User: What is the target?

Reply: It is the sulfur carrier subunit of molybdopterin synthase from Planctomycetaceae. The site spans a strand running from L24 to L27 and a neighbouring helical region around T40 to E47.

Wait for the sequences before reading those numbers.

User: The binder is a nanobody, and both chains are numbered sequentially.

Target: MNNTSTITIRLFATLREIVGQDQLTFLWHDGLTIAELKQTLLQTYPELEPQFKAIMMARNCSYCKEAQVLQPDDEIAFIPPVSGG

Starting nanobody: QVQLQESGGGLVQAGGSLRLSCAASEHIPSIATDGWFRQAPGKEREFVAAIRWGDGRTYYADSVKGRFTISRDNAKRTQYLQMSSLKPEDTAVYYCAASNFVIKTGKPERYTYWGQGTQVTVSS

Predicted structure:
Amino acid sequence: MNNTSTITIRLFATLREIVGQDQLTFLWHDGLTIAELKQTLLQTYPELEPQFKAIMMARNCSYCKEAQVLQPDDEIAFIPPVSGG
Amino acid sequence: QVQLQESGGGLVQAGGSLRLSCAASEHIPSIATDGWFRQAPGKEREFVAAIRWGDGRTYYADSVKGRFTISRDNAKRTQYLQMSSLKPEDTAVYYCAASNFVIKTGKPERYTYWGQGTQVTVSS
Repeated sequence: MNNTSTITIRLFATLREIVGQDQLTFLWHDGLTIAELKQTLLQTYPELEPQFKAIMMARNCSYCKEAQVLQPDDEIAFIPPVSGG
Repeated sequence: QVQLQESGGGLVQAGGSLRLSCAASEHIPSIATDGWFRQAPGKEREFVAAIRWGDGRTYYADSVKGRFTISRDNAKRTQYLQMSSLKPEDTAVYYCAASNFVIKTGKPERYTYWGQGTQVTVSS
């Protein structure tokens, strides 16, 4: 059994298409925040930046803010803004 | 500041072996994909090998499959590329790379952290 804990990032619709995967795995560490996760994700996939300008964030299906500290096995969703039209 | 440091490059005769090492800074909070790329003079950087956390799978370019082996030692924060049966066409600067995520391995733009490169020269 692996002793390493992870965070699951759920990707929907446009985000999934840009990344090419429906989810990403990040290895959890003590003190990890959504802000760090968001910044790291944008460094790996800069194409997400326009989608992330007004992004909403959810932890385990509840909206949260960038300062949220994450626990092992949390599921994080990045929810892009609704487009007009 | 250097976040990945390669070592182990050098001059070797065809048919010989080398082991490259890549040590990761403690300032990289997590590494879920380790990779190697190489660039010969006048050519584009090409994928060589990668290893991903989780599924444990290793990935190799067709040109090195069966001759090169990637591995990692998490306790030392180090990945390795064992190169055997070396050919003059393997001559290149070898770069280690890392991503915080489990990624599709062949696209260099998805690796956030890069070493400075180490020269491998294979003489005939």

How are mutations judged?

Reply: Each variant is compared with the current lead, the best design so far. All structures and outcomes are computed, not measured. Mutated residues always belong to the binder, and the partners named for them belong to the target.

User: Step one is R110L with Y113L, both in CDR3. What happens?

Reply: R110 hydrogen-bonds to the T44 backbone, rests against Y45 and forms a salt bridge with E47, while Y113 grazes Q43. The variant ranks far worse and has no reliable pose. Leucine cannot supply arginine's polar bonds, a likely cause.

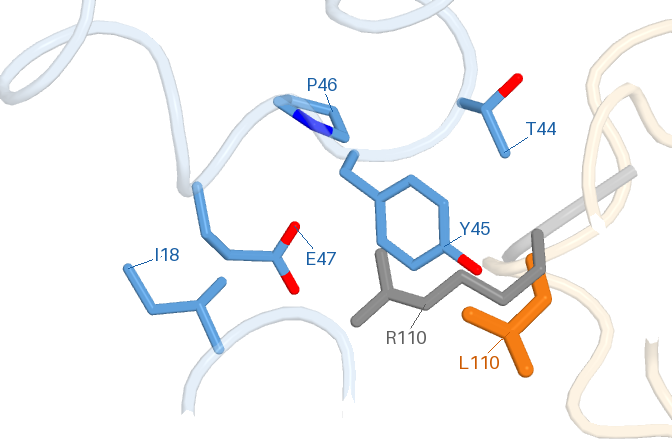
R110L overlaid on the earlier pose near T44, Y45 and E47, with the old side chain gray, the new one orange and target residues blue. Only one of the repeated predictions is pictured each time, with dashes for its possible hydrogen bonds; the discussion ignores those that don't recur across predictions.

User: What about S30T, W53F and R110E?

Reply: S30 in CDR1 touches L27, W53 in CDR2 lies against T4, T6, T25 and L27, and R110 pairs with E47. The modelled interaction gets weaker. T30 and F53 contact only L27, and E110 has no steady partner, perhaps repelled by E47.

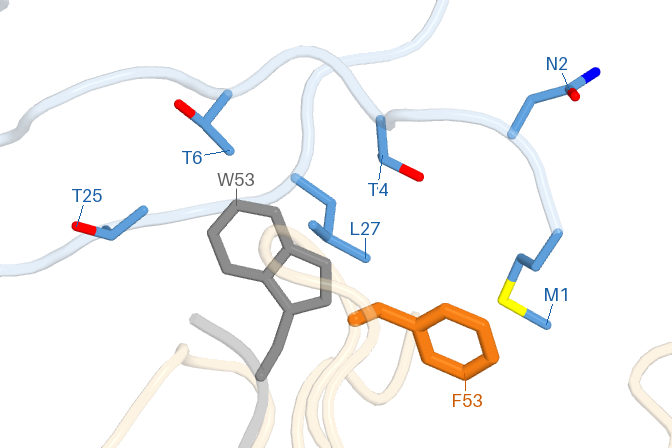
W53F beside T4, T6, T25 and L27.

User: And I31V with R110Y?

Reply: I31 in CDR1 brushes L27, and R110 holds T44, Y45 and E47. This pair comes out far behind in the prediction, with no dependable placement. Tyrosine probably cannot stand in for the positive charge.

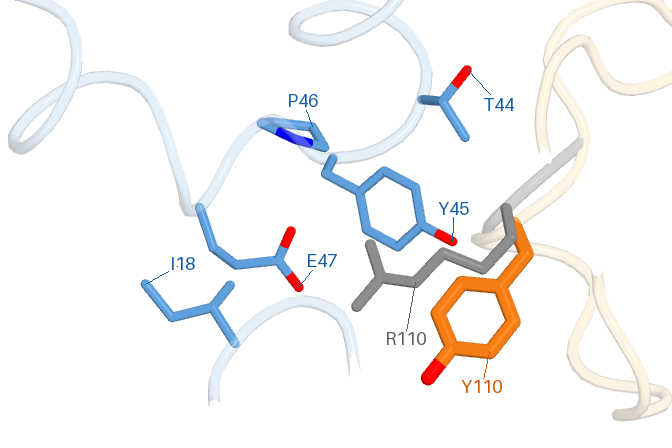
R110Y overlaid on the earlier pose near T44, Y45 and E47.

User: What do N100Q and I103L do in CDR3?

Reply: N100 sits against F26 and T40, while I103 skims Q21 and Y45. The pair is expected to enhance affinity greatly and becomes the current lead. Q100 keeps F26 and gains a backbone-to-backbone hydrogen bond with L27, and L103 skims T44 and Y45. R110 also settles against T44, though T112 loses its hydrogen bond there. Better pairing with the target strand may explain the gain, but neither mutation is isolated.

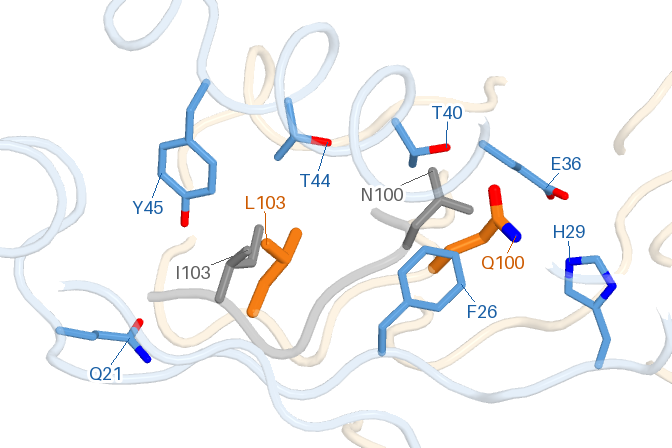
N100Q and I103L among Q21, F26, T40, T44 and Y45.

User: How do F101L, R110H and T112K fare?

Reply: F101 nestles among I9, L24, F26, T40, L41 and T44. R110 bridges to E47, and T112 lightly touches Q43 and T44. The variant ranks much worse. L101 loses I9, L24 and L41, and H110 stays against T44 and Y45 without the polar bonds. K112 meets Q43 and Q100 bonds to E36, apparently too little compensation.

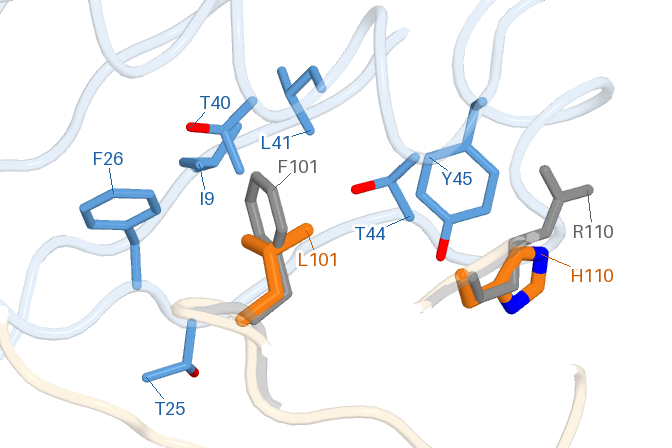
F101L and R110H near I9, F26, L41, T44 and Y45.

User: Suppose F101L comes with G54I instead?

Reply: G54 in CDR2 has no steady partner, and F101 occupies its largely hydrophobic pocket. This is expected to reduce affinity. I54 reaches T6 and L27 and T112 meets Q43, but W53 loses T6. L101 again misses I9, L24 and L41, suggesting leucine underfills the pocket.

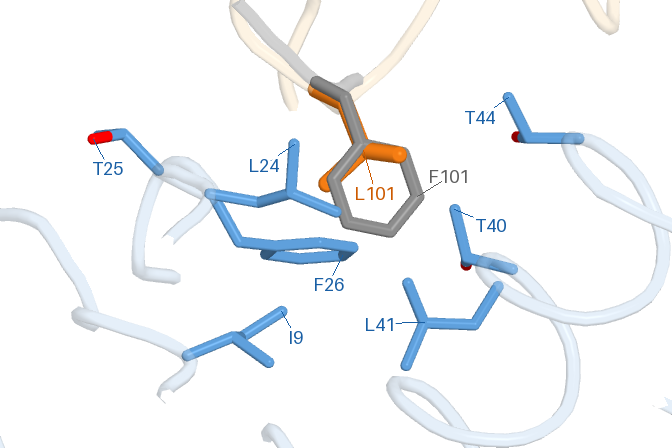
F101L among I9, L24, F26 and L41.

User: What about A32G with T112V?

Reply: A32 in CDR1 rests on L27, and T112 grazes Q43 and T44. The modelled interaction gets much weaker. G32 only brushes L27, while V112 sits closer against Q43 and T44 and Q100 regains T40. These small shifts don't explain so large a drop.

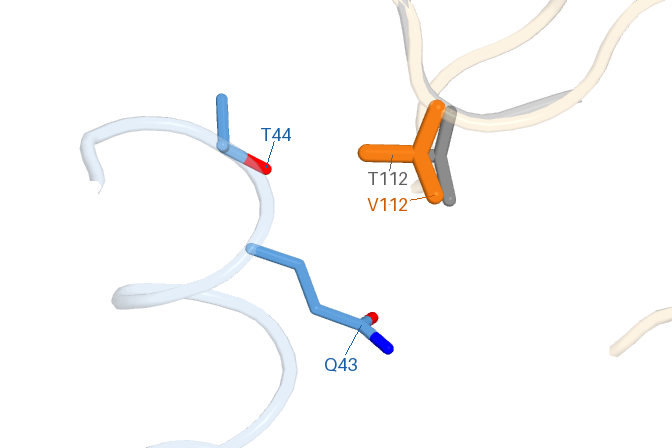
T112V beside Q43 and T44.

User: And S30W with F101L?

Reply: S30 lies against L27, and F101 reaches in to I9, L24 and L41. The variant falls far behind in the prediction. W30 trades L27 for contact and a hydrogen bond with H29, L101 loses its deeper partners, and Q100 loses its backbone bond to L27. Both pocket filling and strand pairing seem to suffer.

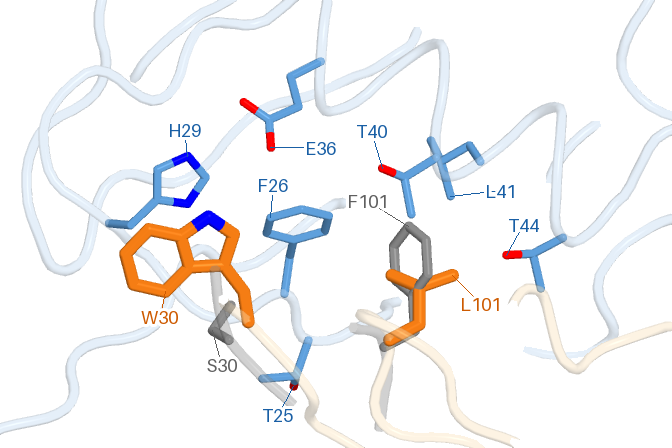
F101L and S30W near F26, H29, T40 and L41.

User: What follows from Q100W, V102Y and R110L?

Reply: Q100 and V102 make backbone bonds to L27 and T25 respectively, and R110 holds the helical side. The design ranks far worse, with no trustworthy pose. Bulky rings may disturb the strand pairing while leucine removes the salt bridge.

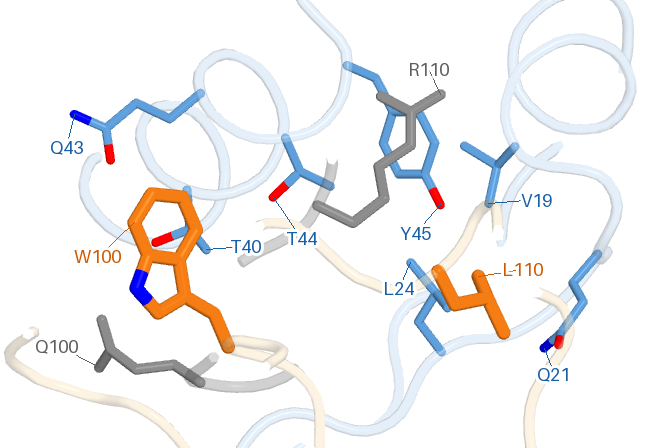
Q100W and R110L near L24, T40, T44 and Y45.

User: How about D34A, R52Y and T112V?

Reply: Neither D34 in CDR1 nor R52 in CDR2 steadily touches the target, and T112 skims Q43 and T44. This set comes out ahead in the prediction and becomes the current lead. A34 and Y52 remain out of contact, V112 rests against Q43 and T44, and W53 loses T6. Since T112V also appears in a losing step, the contacts alone don't explain the gain. Removing charges might alter how the loops sit.

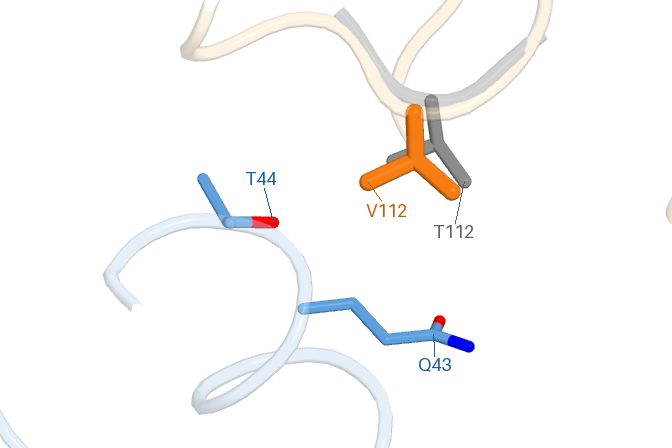
T112V next to Q43 and T44.

User: What do S30W and I31V do together?

Reply: S30 now hydrogen-bonds to the L27 backbone as well as touching that residue, and I31 brushes it. The pair is expected to reduce affinity. V31 changes little, but W30 shifts to H29, which P29 no longer touches. Tryptophan is probably too large for serine's place.

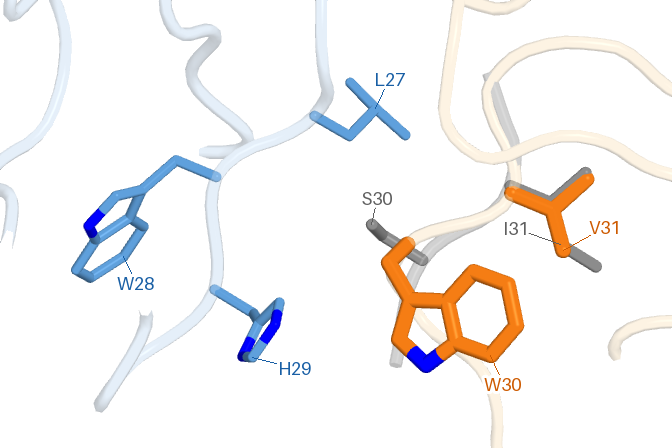
S30W and I31V beside L27, W28 and H29.

User: And Q100V, F101T and R110K?

Reply: Q100 pairs with L27, F101 fills the pocket, and R110 bonds to T44 and E47. The modelled interaction gets far weaker, and no clear pose emerges. Threonine is small and polar for that pocket, and lysine keeps the charge but lacks arginine's broad hydrogen-bonding group. Either could contribute.

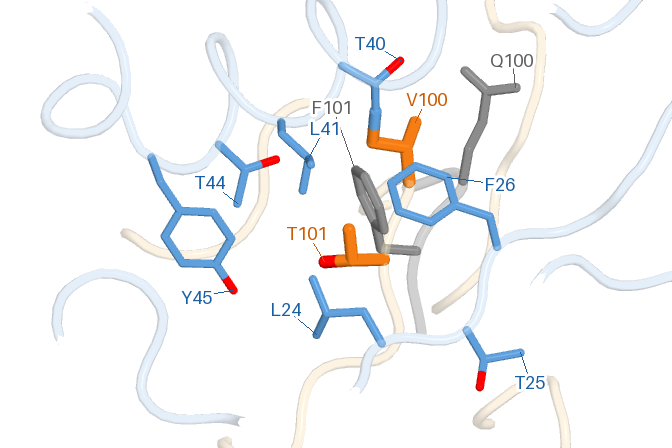
F101T and Q100V near L24, F26, T40 and L41.

User: What about A32L with F101V?

Reply: A32 just touches L27, while F101 sits between the strand and the helix. The variant ranks much worse and cannot be placed reliably. Valine probably leaves the pocket partly empty, and leucine may crowd CDR1.

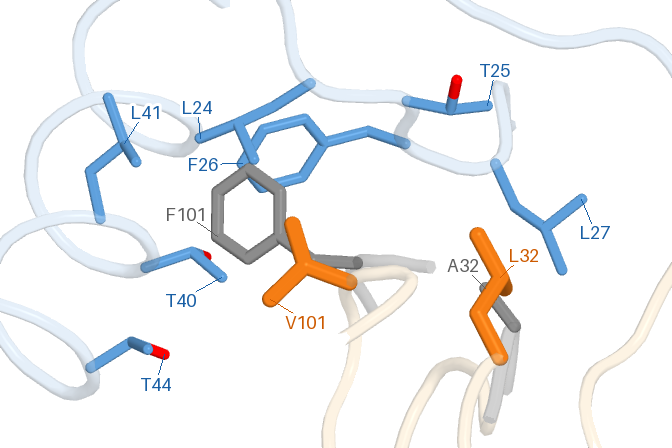
F101V and A32L near F26, L27, T40 and L41.

User: How does W53I with R110Q do?

Reply: W53 hydrogen-bonds to T4 and lies against T4 and L27, and R110 pairs with E47. A large loss of affinity is predicted, and the pose is uncertain. Isoleucine's side chain cannot hydrogen-bond and glutamine cannot form a salt bridge, so both ends of the interface may loosen.

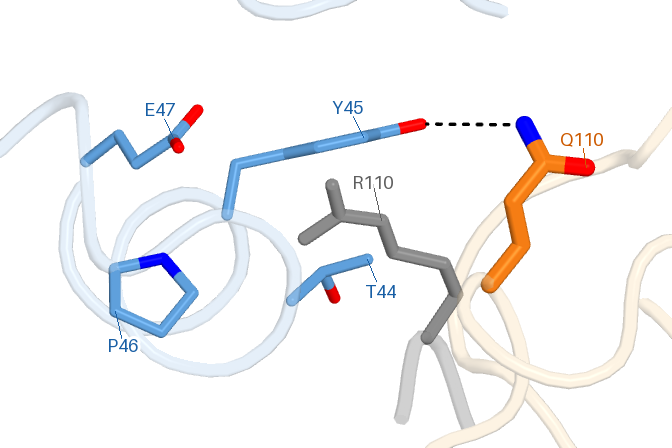
R110Q near T44, Y45, P46 and E47.

User: What happens with A32G and T105S?

Reply: A32 grazes L27, and T105 in CDR3 has no steady partner. The pair ranks better and becomes the current lead. G32 still grazes L27 and S105 stays out of contact, while W53 loses L27 and V112 loses T44. The contacts don't account for the gain. A32G is also part of an earlier large drop, so its effect may depend on the surrounding sequence.

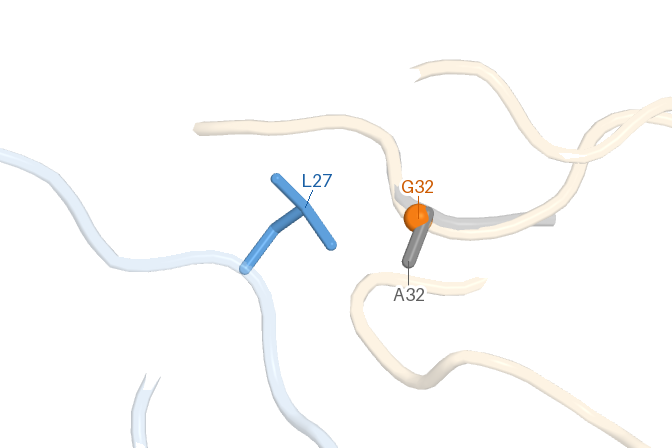
A32G beside L27.

User: And G32A with F101L?

Reply: G32 brushes L27, and F101 fills its pocket. The variant comes out behind in the prediction. A32 brushes L27 too, W53 gains T6 and L27, and Q100 bonds to E36. L101 once more falls short of I9, L24 and L41, which plausibly outweighs those additions.

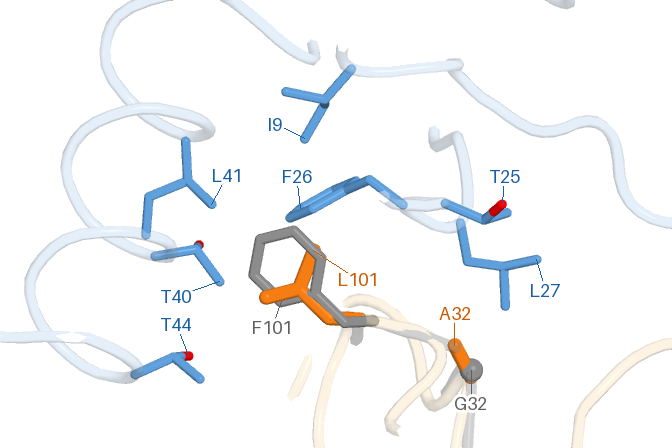
F101L and G32A near I9, F26, L27 and L41.

User: What about I31R, F101Y and R110K?

Reply: I31 skims L27, F101 contacts hydrophobic side chains, and R110 bonds to T44 and E47. This is expected to reduce affinity sharply, and no convincing pose is found. Tyrosine might bury a hydroxyl without a partner, though the other mutations could matter as much.

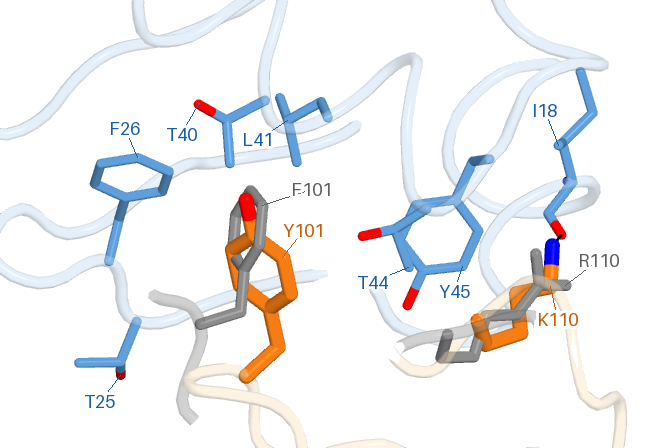
F101Y and R110K near F26, L41, T44 and Y45.

User: And F101Y with V102T and R110H?

Reply: F101 is in the pocket, V102 lies along T25 with a backbone bond, and R110 reaches E47. The design ranks far worse, again without a settled pose. The extra hydroxyl may fit poorly, and histidine is shorter than arginine and mostly uncharged.

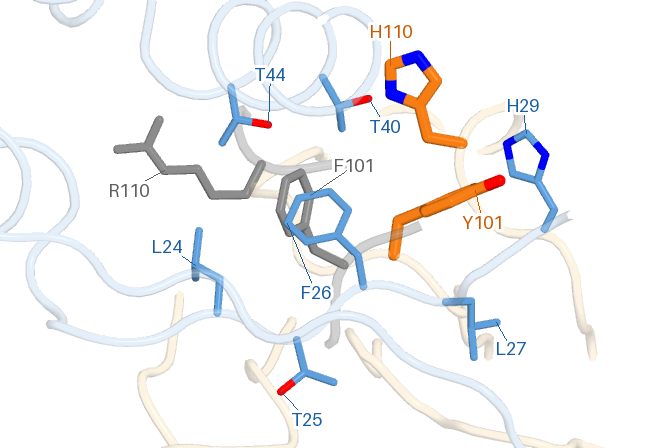
F101Y and R110H near L24, F26, T40 and T44.

User: What do P29V, S30T and G32A do in CDR1?

Reply: P29 rests against H29, S30 bonds to the L27 backbone, and G32 grazes L27. The modelled interaction gets much weaker. V29 keeps H29, and T30 touches L27 and H29 but loses the hydrogen bond. A32 meets L27, W53 gains T4 and L27, and V112 regains T44. The lost bond or the loss of proline's rigidity may matter more than these added contacts.

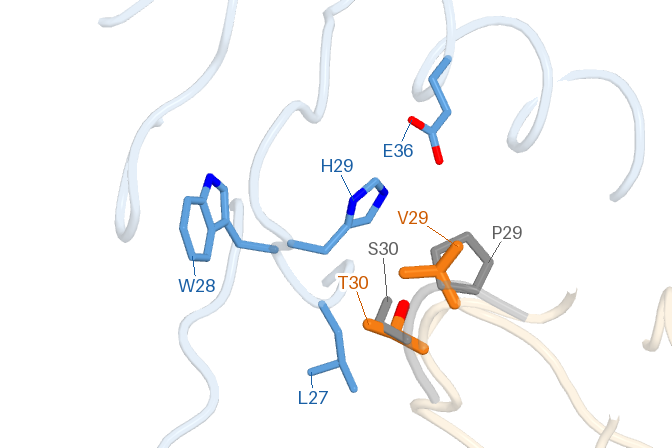
S30T and P29V near L27, W28 and H29.

User: Which design is best overall?

Reply: The one carrying A32G, D34A, R52Y, N100Q, I103L, T105S and T112V. It ranks far better than the start, and its interface is predicted with confidence.

Final nanobody: QVQLQESGGGLVQAGGSLRLSCAASEHIPSIGTAGWFRQAPGKEREFVAAIYWGDGRTYYADSVKGRFTISRDNAKRTQYLQMSSLKPEDTAVYYCAASQFVLKSGKPERYVYWGQGTQVTVSS

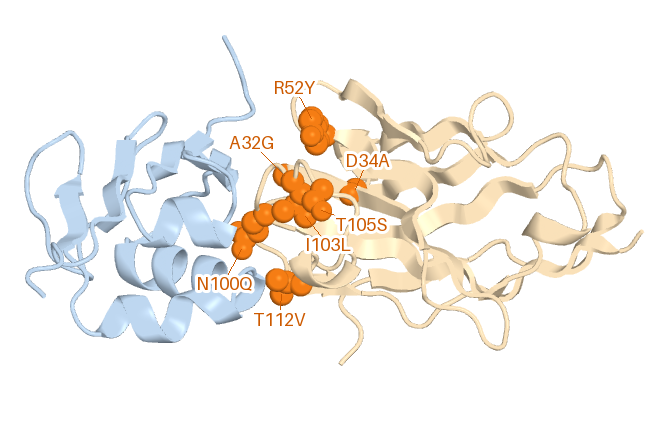
The final complex, with the target pale blue, the binder pale orange and side chains that differ from the start as orange spheres.

User: So what does this target want from a binder?

Reply: The predictions favor an interface centred on CDR3. Phenylalanine at 101 fills the pocket formed by I9, L24, F26, T40, L41 and T44. On either side, Q100 and V102 pair their backbones with L27 and T25, and Q100 also hydrogen-bonds to H29. Arginine at 110 combines a bond to the T44 backbone, contact with Y45 and a salt bridge to E47. At the edges, P29 meets H29, the small polar S30 bonds to L27, and V112 touches Q43.

They disfavor smaller or more polar residues at 101, every tested replacement of R110, even lysine, and bulk at 30. Extra peripheral contacts do not appear to make up for losses at these positions. Because every step combines mutations, these preferences are inferred from recurring patterns.